The starting design is a 65-residue minibinder whose three helices sit against a helical stretch of its target, a polyketide cyclase from Maritalea.

Target sequence: MPTITVSEQFNCSPEIAFAVLKDFENTPEFIDGIINSTMLTEGPIDVGSRFRETRIMMGREADEEMEITELQAPSIIKLYAFSRGTEYHTTYEITRNENGAKVTLIFQPKPKTLMAKVMSALFSRMVGQVADLLQKDLRDAKLEAEKRQEQA

Starting binder: MTPVEIAVEYSVEFLQKRAAGDPADEGRMDELRNALLGLFGMFDEDQEKEFDRRNAVALERVANQ

Structure prediction before any mutation:
């Protein structure tokens, strides 16, 4: 599956957008497709923190363990996961503009085994569905961020 | 046939049909996609490694024909 990039304009400060996107334990409260998200490491969110996220994917529950590999307030969040021979690299880029913050999500699956490369070929018809899911996640985060800004 | 051997057969057929691009194959390719995703979802680590070994051999054999 190729790299997928989606973007959404948040009508809030980049600092609030960053806080919402880094709020991994509370994502079930505002991201429609996330059933559960639990920190696996202790302490404040930082590089090296890990969490498990449970989603409904095509009618089935799927668990993924994620590691935070970069956390640069207010502009960059990077996540890493490895599953069934594929590395998954996720980047949130937050750019200040006149309307608040443009948030760009970049999803990069990198198949490392032959089976994972075959699986990547099988998913080529599902790129649009994954992009729609990721766009919906950004819209849900946008609504939460704008809500937090109004309450600030 | 073992699940790994079945997956290798299906994988080779899927990749050959994908490369051919014949619209008549779309229904069969959907069947192969669903079967492969199901088989891969059940594989343990040893089956993944065995698949990689056997699939590489099978792809090389087809490329030399």
């Amino acid at each position: 599956m190729p790299t997928i990039t989606v973007s959404e304009q948040f009508n809030c400060s980049p600092e609030i957008a960053f806080a919402v996107l880094k709020d991994f334990e509370n994502t079930p409260e505002f991201i429609d497709g996330i059933i559960n998200s639990t920190m696996l490491t202790e302490g404040p969110i930082d590089v090296g923190s890990r969490f498990r996220e449970t989603r409904i994917m095509m009618g089935r529950e799927a668990d993924e363990e994620m590691e935070i590999t970069e956390l640069q307030a207010p502009s960059i969040i990077k996540l890493y996961a490895f599953s069934r021979g594929t590395e998954y690299h996720t980047t949130y880029e937050i750019t200040r503009n006149e309307n608040g913050a443009k948030v760009t999500l970049i999803f990069q699956p990198k198949p490392k085994t032959l089976m994972a490369k075959v699986m990547s070929a099988l998913f080529s018809r599902m790129v649009g569905q994954v992009a729609d899911l990721l766009q919906k996640d950004l819209r849900d985060a946008k609504l939460e961020a704008e809500k937090r800004q109004e309450q600030a | 046939m073992t699940p790994v051997e079945i997956a290798v057969e299906y994988s080779v057929e899927f990749l050959q049909k994908r490369a051919a691009g014949d619209p008549a194959d779309e229904g069969r390719m959907d069947e192969l996609r669903n079967a492969l995703l199901g088989l891969f979802g059940m594989f343990d680590e040893d089956q993944e490694k065995e698949f990689d070994r056997r699939n590489a051999v099978a792809l090389e054999r087809v490329a030399n024909q």

All structures here, and all verdicts on whether binding rises, falls or holds, are computed rather than measured.

Binder Phe40 lies against target Met115, Val118, Met119 and Leu122, and binder Phe14, Arg33, Leu36 and Leu37 also gather around that leucine. Salt bridges flank this nonpolar patch: binder Glu26 and Asp30 pair with target Arg125, and binder Glu48 with target Arg84. Each candidate makes substitutions in the current lead, the best binder so far, beginning with this design.

## Candidate 1

Binder Gly41 grazes target Arg84, while Asp52 rests on target Leu114 and hydrogen-bonds to the Met115 backbone. Does the G41Y/D52S variant hold the target as well as before?

Result: No, it is predicted to hold far less well, and no reliable pose emerges. Losing the aspartate's contacts may matter, as may the added bulk of tyrosine.

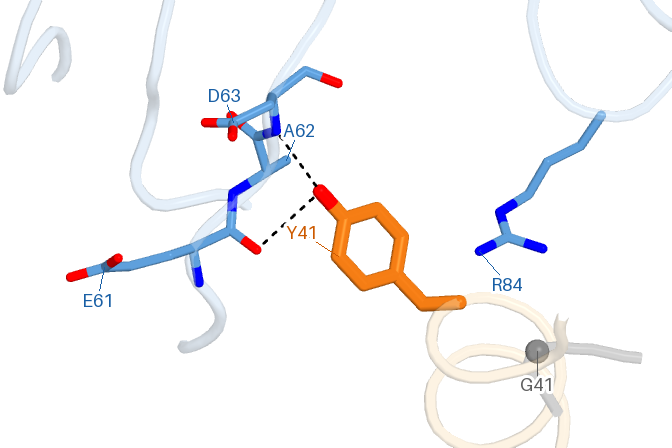
G41Y near target Glu61, Ala62, Asp63 and Arg84, with the old residue gray, the new one orange and the target's residues blue. Throughout, dashed lines are the polar contacts of just the one model drawn; the text counts only contacts that most of the models share.

## Candidate 2

Binder Ser11 brushes target Val118, and Phe40 covers the nonpolar patch while its backbone hydrogen-bonds to target Arg84. True or false: S11L/F40Y would favor binding?

Result: False; predicted binding falls sharply. The binder's placement is uncertain, but tyrosine's hydroxyl may be costly to bury among nonpolar side chains.

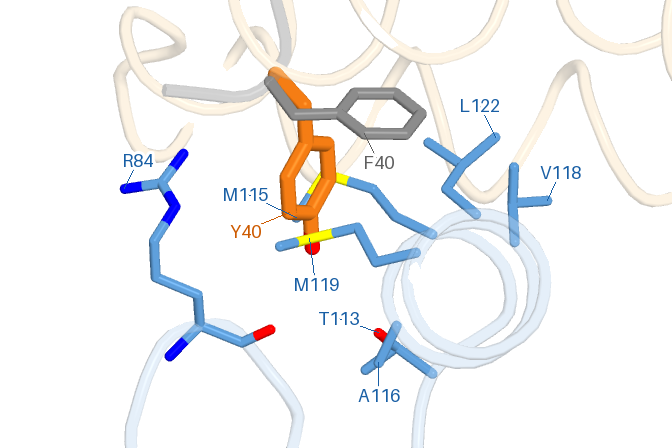
F40Y laid onto the lead's pose, beside target Met115, Val118, Met119 and Leu122.

## Candidate 3

Binder Arg18 just reaches target Ala121. Binder Arg33 lies against target Leu122 and Arg125, hydrogen-bonding to the leucine's backbone. How does R18Y/R33H alter the interaction?

Result: The computed interaction is greatly diminished, with no dependable pose. Histidine may lack the reach of the arginine it replaces.

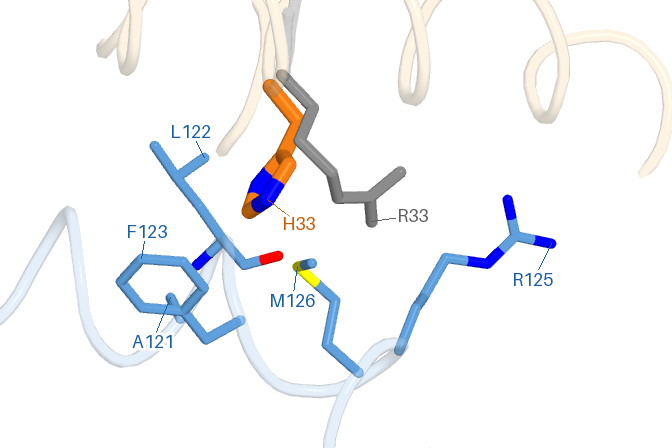
R33H laid onto the lead's pose, near target Leu122, Arg125 and Met126.

## Candidate 4

Binder Phe40 sits on the nonpolar patch, and neighboring Gly41 skims target Arg84. Does F40M/G41K strengthen the binder's hold?

Result: No, modelled binding gets much weaker and the pose is unresolved. Methionine may replace the flat ring poorly, and lysine could repel target Arg84.

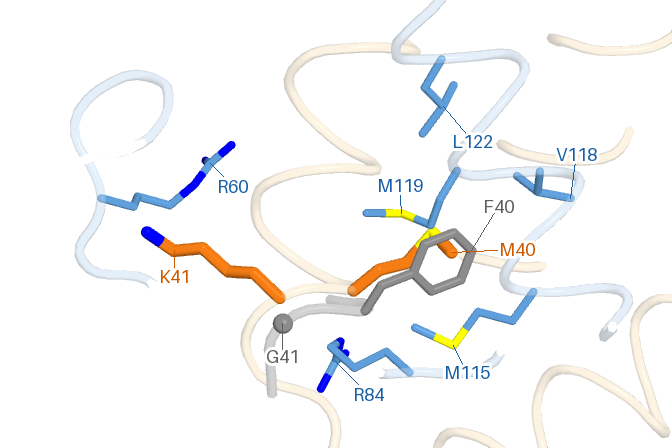
F40M/G41K with target Arg60, Arg84, Met115 and Met119.

## Candidate 5

The backbone of binder Phe43, in a loop, hydrogen-bonds to target Arg84, and Asp52 meets target Leu114 and Met115. Is F43D/D52V better, worse or the same as the current lead?

Result: Far worse in the prediction, without a trustworthy pose. Valine's side chain cannot hydrogen-bond to the target backbone as aspartate can, which may contribute.

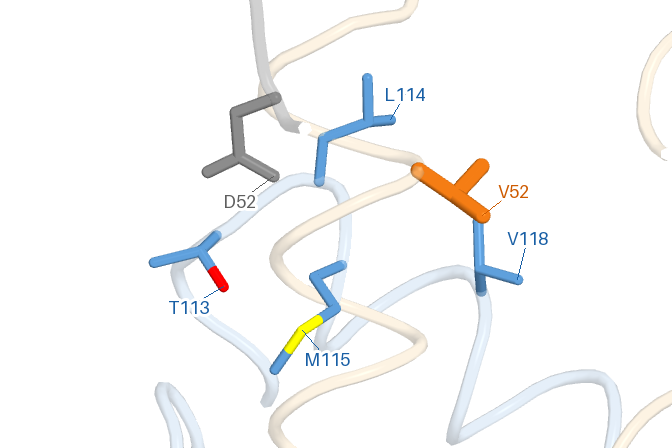
D52V laid onto the lead's pose, by target Thr113, Leu114 and Met115.

## Candidate 6

Binder Glu26 forms a salt bridge with target Arg125, and Phe40 occupies the nonpolar patch. Does E26L/F40Y hold on as well as the current lead?

Result: No, its expected hold is far weaker, and its placement is unclear. Both candidates carrying Tyr40 fare badly, casting suspicion on the hydroxyl, though this one also gives up a salt bridge.

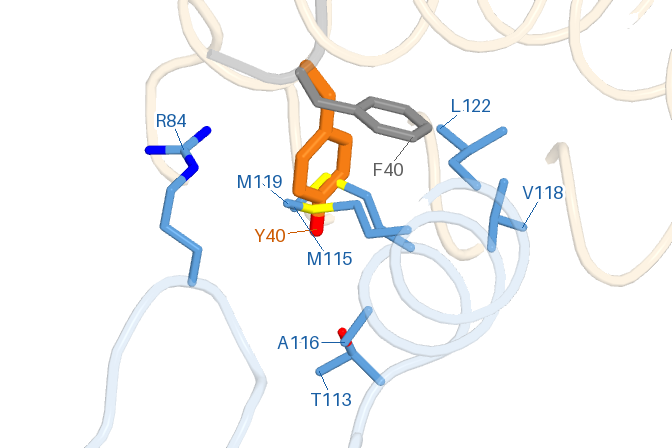
F40Y overlaid on the lead's pose, among target Arg84, Met115, Met119 and Leu122.

## Candidate 7

Binder Leu15 lightly touches target Val118 and Ala121, while Arg33 leans on target Leu122 and Arg125. True or false: L15W/R33W would favor binding?

Result: False; it is predicted to disfavor binding strongly. No reliable pose is found, perhaps because two bulky tryptophans keep the helices from settling against the target.

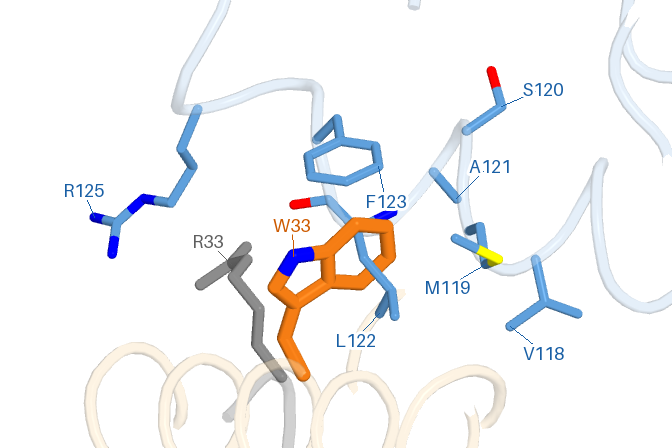
R33W laid onto the lead's pose, near target Ala121, Leu122 and Arg125.

## Candidate 8

Binder Phe43 hydrogen-bonds through its backbone to target Arg84, and Phe51 presses against target Met115 and Val118. What does F43M/F51K do to the interaction?

Result: The modelled interaction is severely diminished, leaving the pose in doubt. A charged lysine probably suits the nonpolar surface less than the ring does.

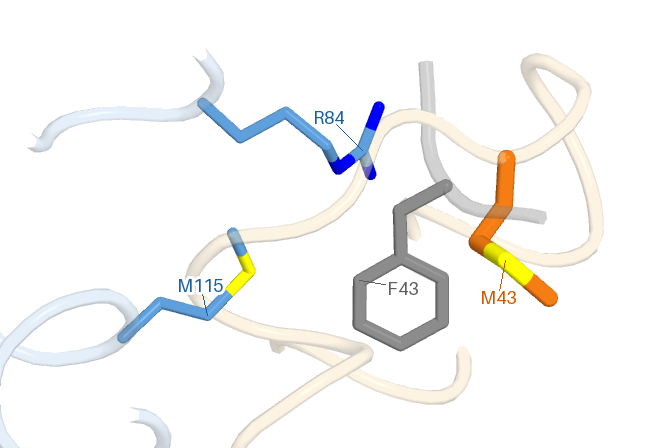
F43M laid onto the lead's pose, beside target Arg84 and Met115.

## Candidate 9

Binder Asp30 pairs with target Arg125, and Phe40 spans the patch from target Met115 to Leu122. Does D30W/F40D strengthen binding?

Result: No, predicted binding gets weaker, and the binder adopts a different pose. Its Trp30 finds no lasting contact, while Asp40 meets target Thr113 and Leu114, hydrogen-bonding to the latter's backbone. The shift may spare the new charge from burial.

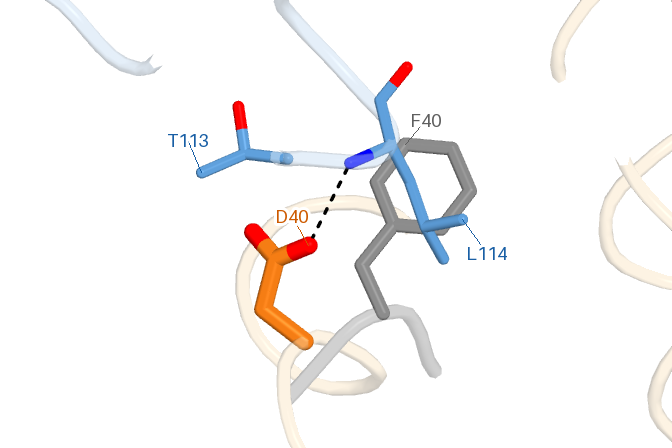
F40D with target Thr113 and Leu114, the old binder laid onto the new pose.

## Candidate 10

Binder Phe51 rests on target Met115 and Val118, and Ala56 scarcely reaches target Leu114. Is F51V/A56Y better, worse or the same for binding?

Result: Much worse, as computed, with no settled pose. Valine is nonpolar but may be too short to fill the ring's place; the tyrosine could also interfere.

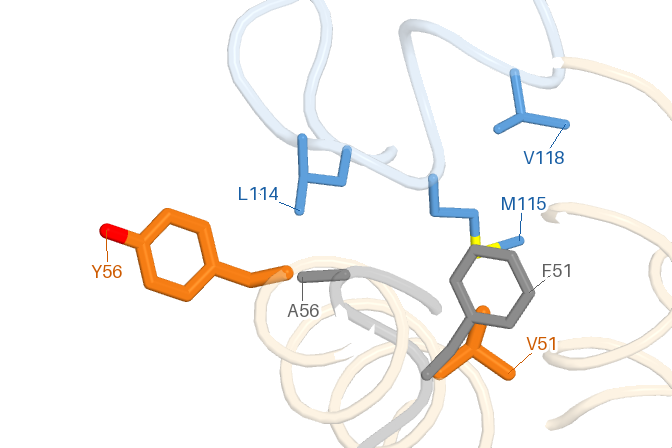
F51V/A56Y with target Leu114, Met115 and Val118.

## Candidate 11

Binder Glu26 and Asp30 both form salt bridges with target Arg125. Does E26Y/D30E hold the target as well as before?

Result: No, it is predicted to hold less well. Binder Glu30 keeps its bridge, but Tyr26 makes no consistent contact, so the loss probably arises at position 26.

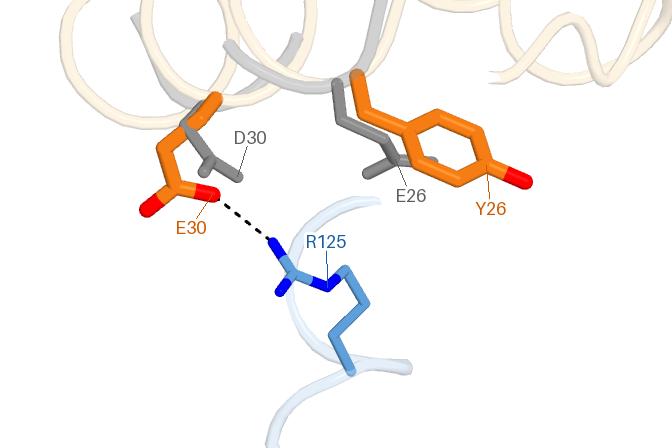
E26Y/D30E with target Arg125.

## Candidate 12

Binder Arg18 grazes target Ala121, while Glu48 pairs with target Arg84 and lies against Met115. True or false: R18N/E48I would favor binding?

Result: False; expected binding declines, and the pose is uncertain. Isoleucine cannot form the salt bridge, a plausible cause.

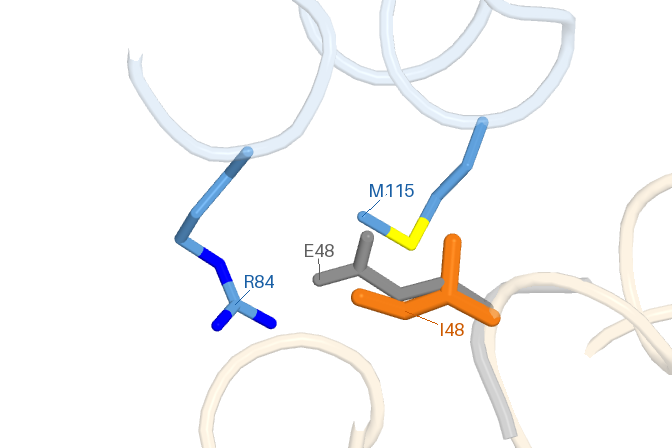
E48I with target Arg84 and Met115.

## Candidate 13

Binder Met29 has no stable target contact. Binder Arg33 touches target Leu122 and Arg125 and hydrogen-bonds to the leucine's backbone. How does M29L/R33M alter the interaction?

Result: The predicted interaction is greatly enhanced, and this becomes the current lead. Binder Leu29 rests on target Arg125, and Met33 fits against target Leu122, Arg125 and Met126. Target Arg125 also gains contact with binder Phe14 and a backbone hydrogen bond with Glu26. Methionine probably relieves repulsion between the two arginines while keeping a long, flexible chain, though neither substitution is tested alone.

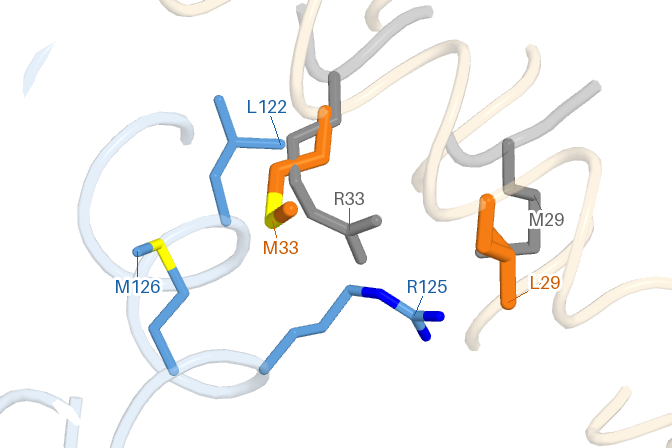
M29L/R33M with target Leu122, Arg125 and Met126.

## Candidate 14

Binder Leu37 lies against target Leu122 and Phe123, and Asn55 now only brushes target Val118. Does L37F/N55L strengthen the hold?

Result: Yes, modelled binding strengthens, and both substitutions join the current lead. Binder Phe37 keeps the leucine's contacts and adds target Met126, Leu55 meets target Leu114, and Ser11 settles against target Val118. Broader nonpolar coverage is the likely benefit.

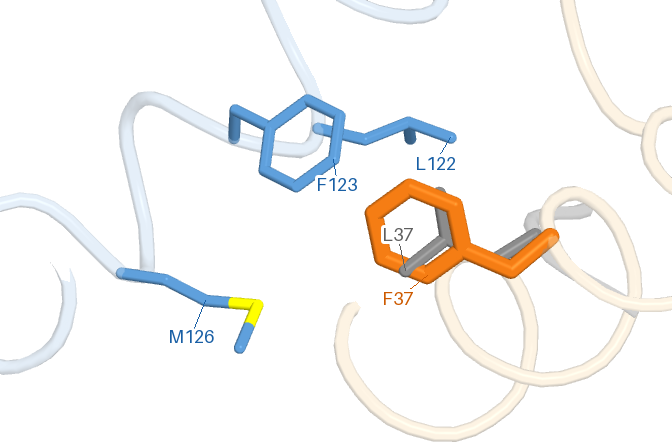
L37F with target Leu122, Phe123 and Met126.

## Candidate 15

Binder Met33 and Phe37 both touch target Leu122 and Met126, and also reach Arg125 and Phe123, respectively. Is M33I/F37V better, worse or the same as the current lead?

Result: Worse, by prediction. Binder Ile33 keeps target Leu122 and Arg125, Val37 only skims target Met58, Leu122 and Phe123, and binder Glu26 loses its backbone hydrogen bond. These branched side chains seem too short to reach target Met126.

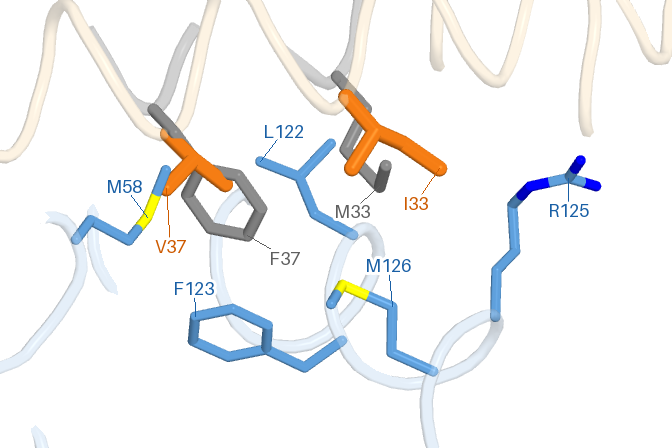
M33I/F37V with target Met58, Leu122, Phe123, Arg125 and Met126.

## Candidate 16

Binder Leu29 rests on target Arg125, and Phe40 still covers the nonpolar patch. True or false: L29W/F40V would favor binding?

Result: False; computed binding weakens. Binder Trp29 stays on target Arg125 and hydrogen-bonds to the Leu122 backbone. Binder Val40 retains the backbone bond to target Arg84 but, within the patch, touches only Met115. Contacts grow along the binder's second helix and recede along its first. The gains apparently cannot make up for the missing ring.

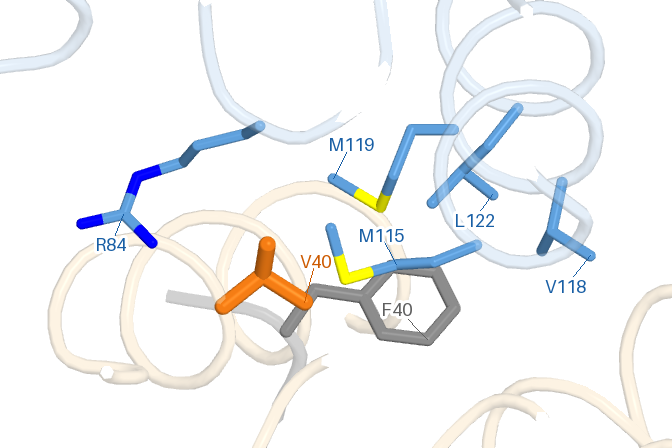
F40V with target Arg84, Met115, Val118, Met119 and Leu122.

## Candidate 17

Binder Glu26 holds target Arg125 by a salt bridge and a backbone hydrogen bond, and Leu55 touches target Leu114. How does E26Q/L55M alter the interaction?

Result: The predicted interaction is about unchanged, so the current lead stays. Binder Gln26 keeps the backbone bond and replaces the bridge with a hydrogen bond, which may suffice. Binder Met55 still touches target Leu114, though Asp52 no longer does.

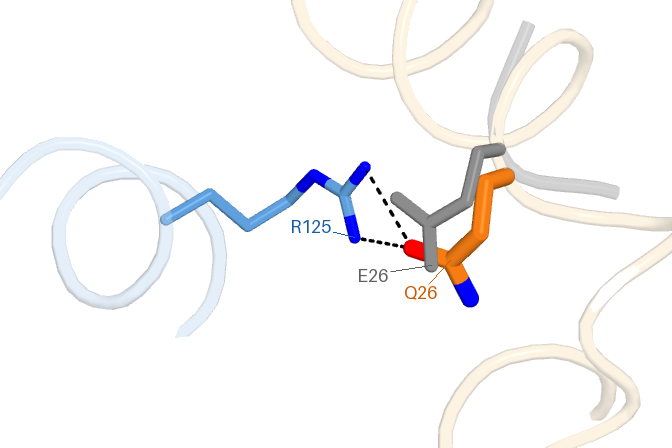
E26Q with target Arg125.

## Candidate 18

Binder Leu29 lies against target Arg125, while binder Arg54 has no lasting target contact. Does L29K/R54Q strengthen binding?

Result: No, expected binding stays roughly where it was, and neither substitution is kept. Binder Gln54 remains unengaged, and Lys29 brings a like charge near target Arg125. The contacts do not explain why this costs so little, but the result hints that position 29 matters less than 33.

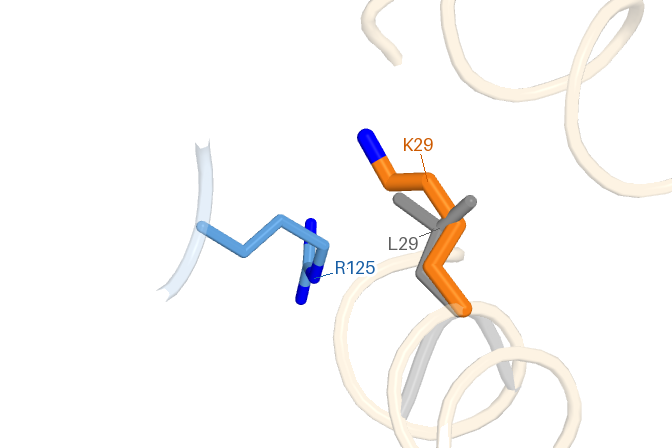
L29K with target Arg125.

## Candidate 19

Binder Gly38 and Met42, on the second helix, make no consistent contact with the target. Is G38E/M42Q better, worse or the same as the current lead?

Result: About the same in the prediction, so the lead stands. Neither new residue engages the target, which probably explains the tolerance, although binder Leu55 loses contact with target Leu114.

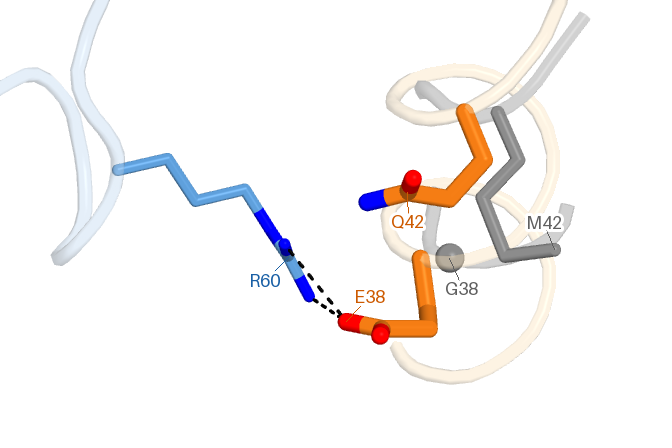
G38E/M42Q with target Arg60.

## What the predictions favor

The best design is candidate 14, which carries M29L/R33M/L37F/N55L. Its interface is modelled with confidence, and it is predicted to bind far better than the start.

Final binder: MTPVEIAVEYSVEFLQKRAAGDPADEGRLDELMNALFGLFGMFDEDQEKEFDRRLAVALERVANQ

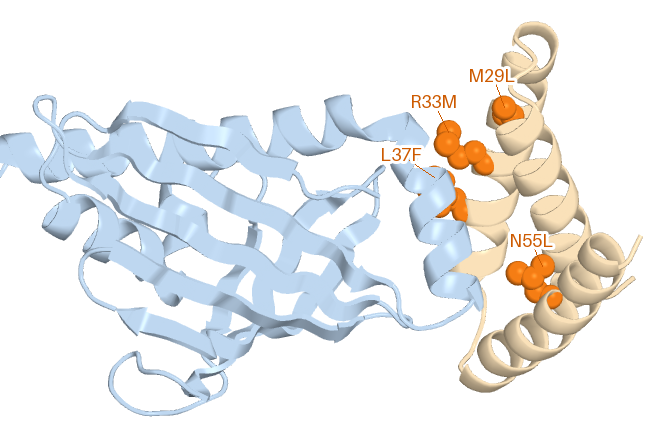
The final complex, with the target pale blue, the binder pale orange and the side chains that differ from the start as orange spheres.

The predictions favor broad nonpolar coverage of the target helix from Leu114 to Met126. On the binder, that means phenylalanine at 40 and 51, a long, flexible, uncharged methionine at 33, and an aromatic ring at 37 that reaches target Met126. Binder Phe14 and Leu36 help enclose target Leu122, and leucine or methionine serves at binder position 55.

Around this core, they favor polar partners for the target's arginines: binder Asp30 with glutamate or glutamine at 26 for Arg125, and binder Glu48 for Arg84. Binder Asp52 also appears worth keeping for its hydrogen bond to the target backbone. Binder positions 29, 38, 42 and 54 tolerate at least some change.

Because substitutions come in pairs, each single-position preference is an inference. With that caution, the predictions argue against replacing binder Phe40, shrinking 37 or 51, putting a charge on the nonpolar patch, or placing arginine or a ring at 33, beside the target's Arg125.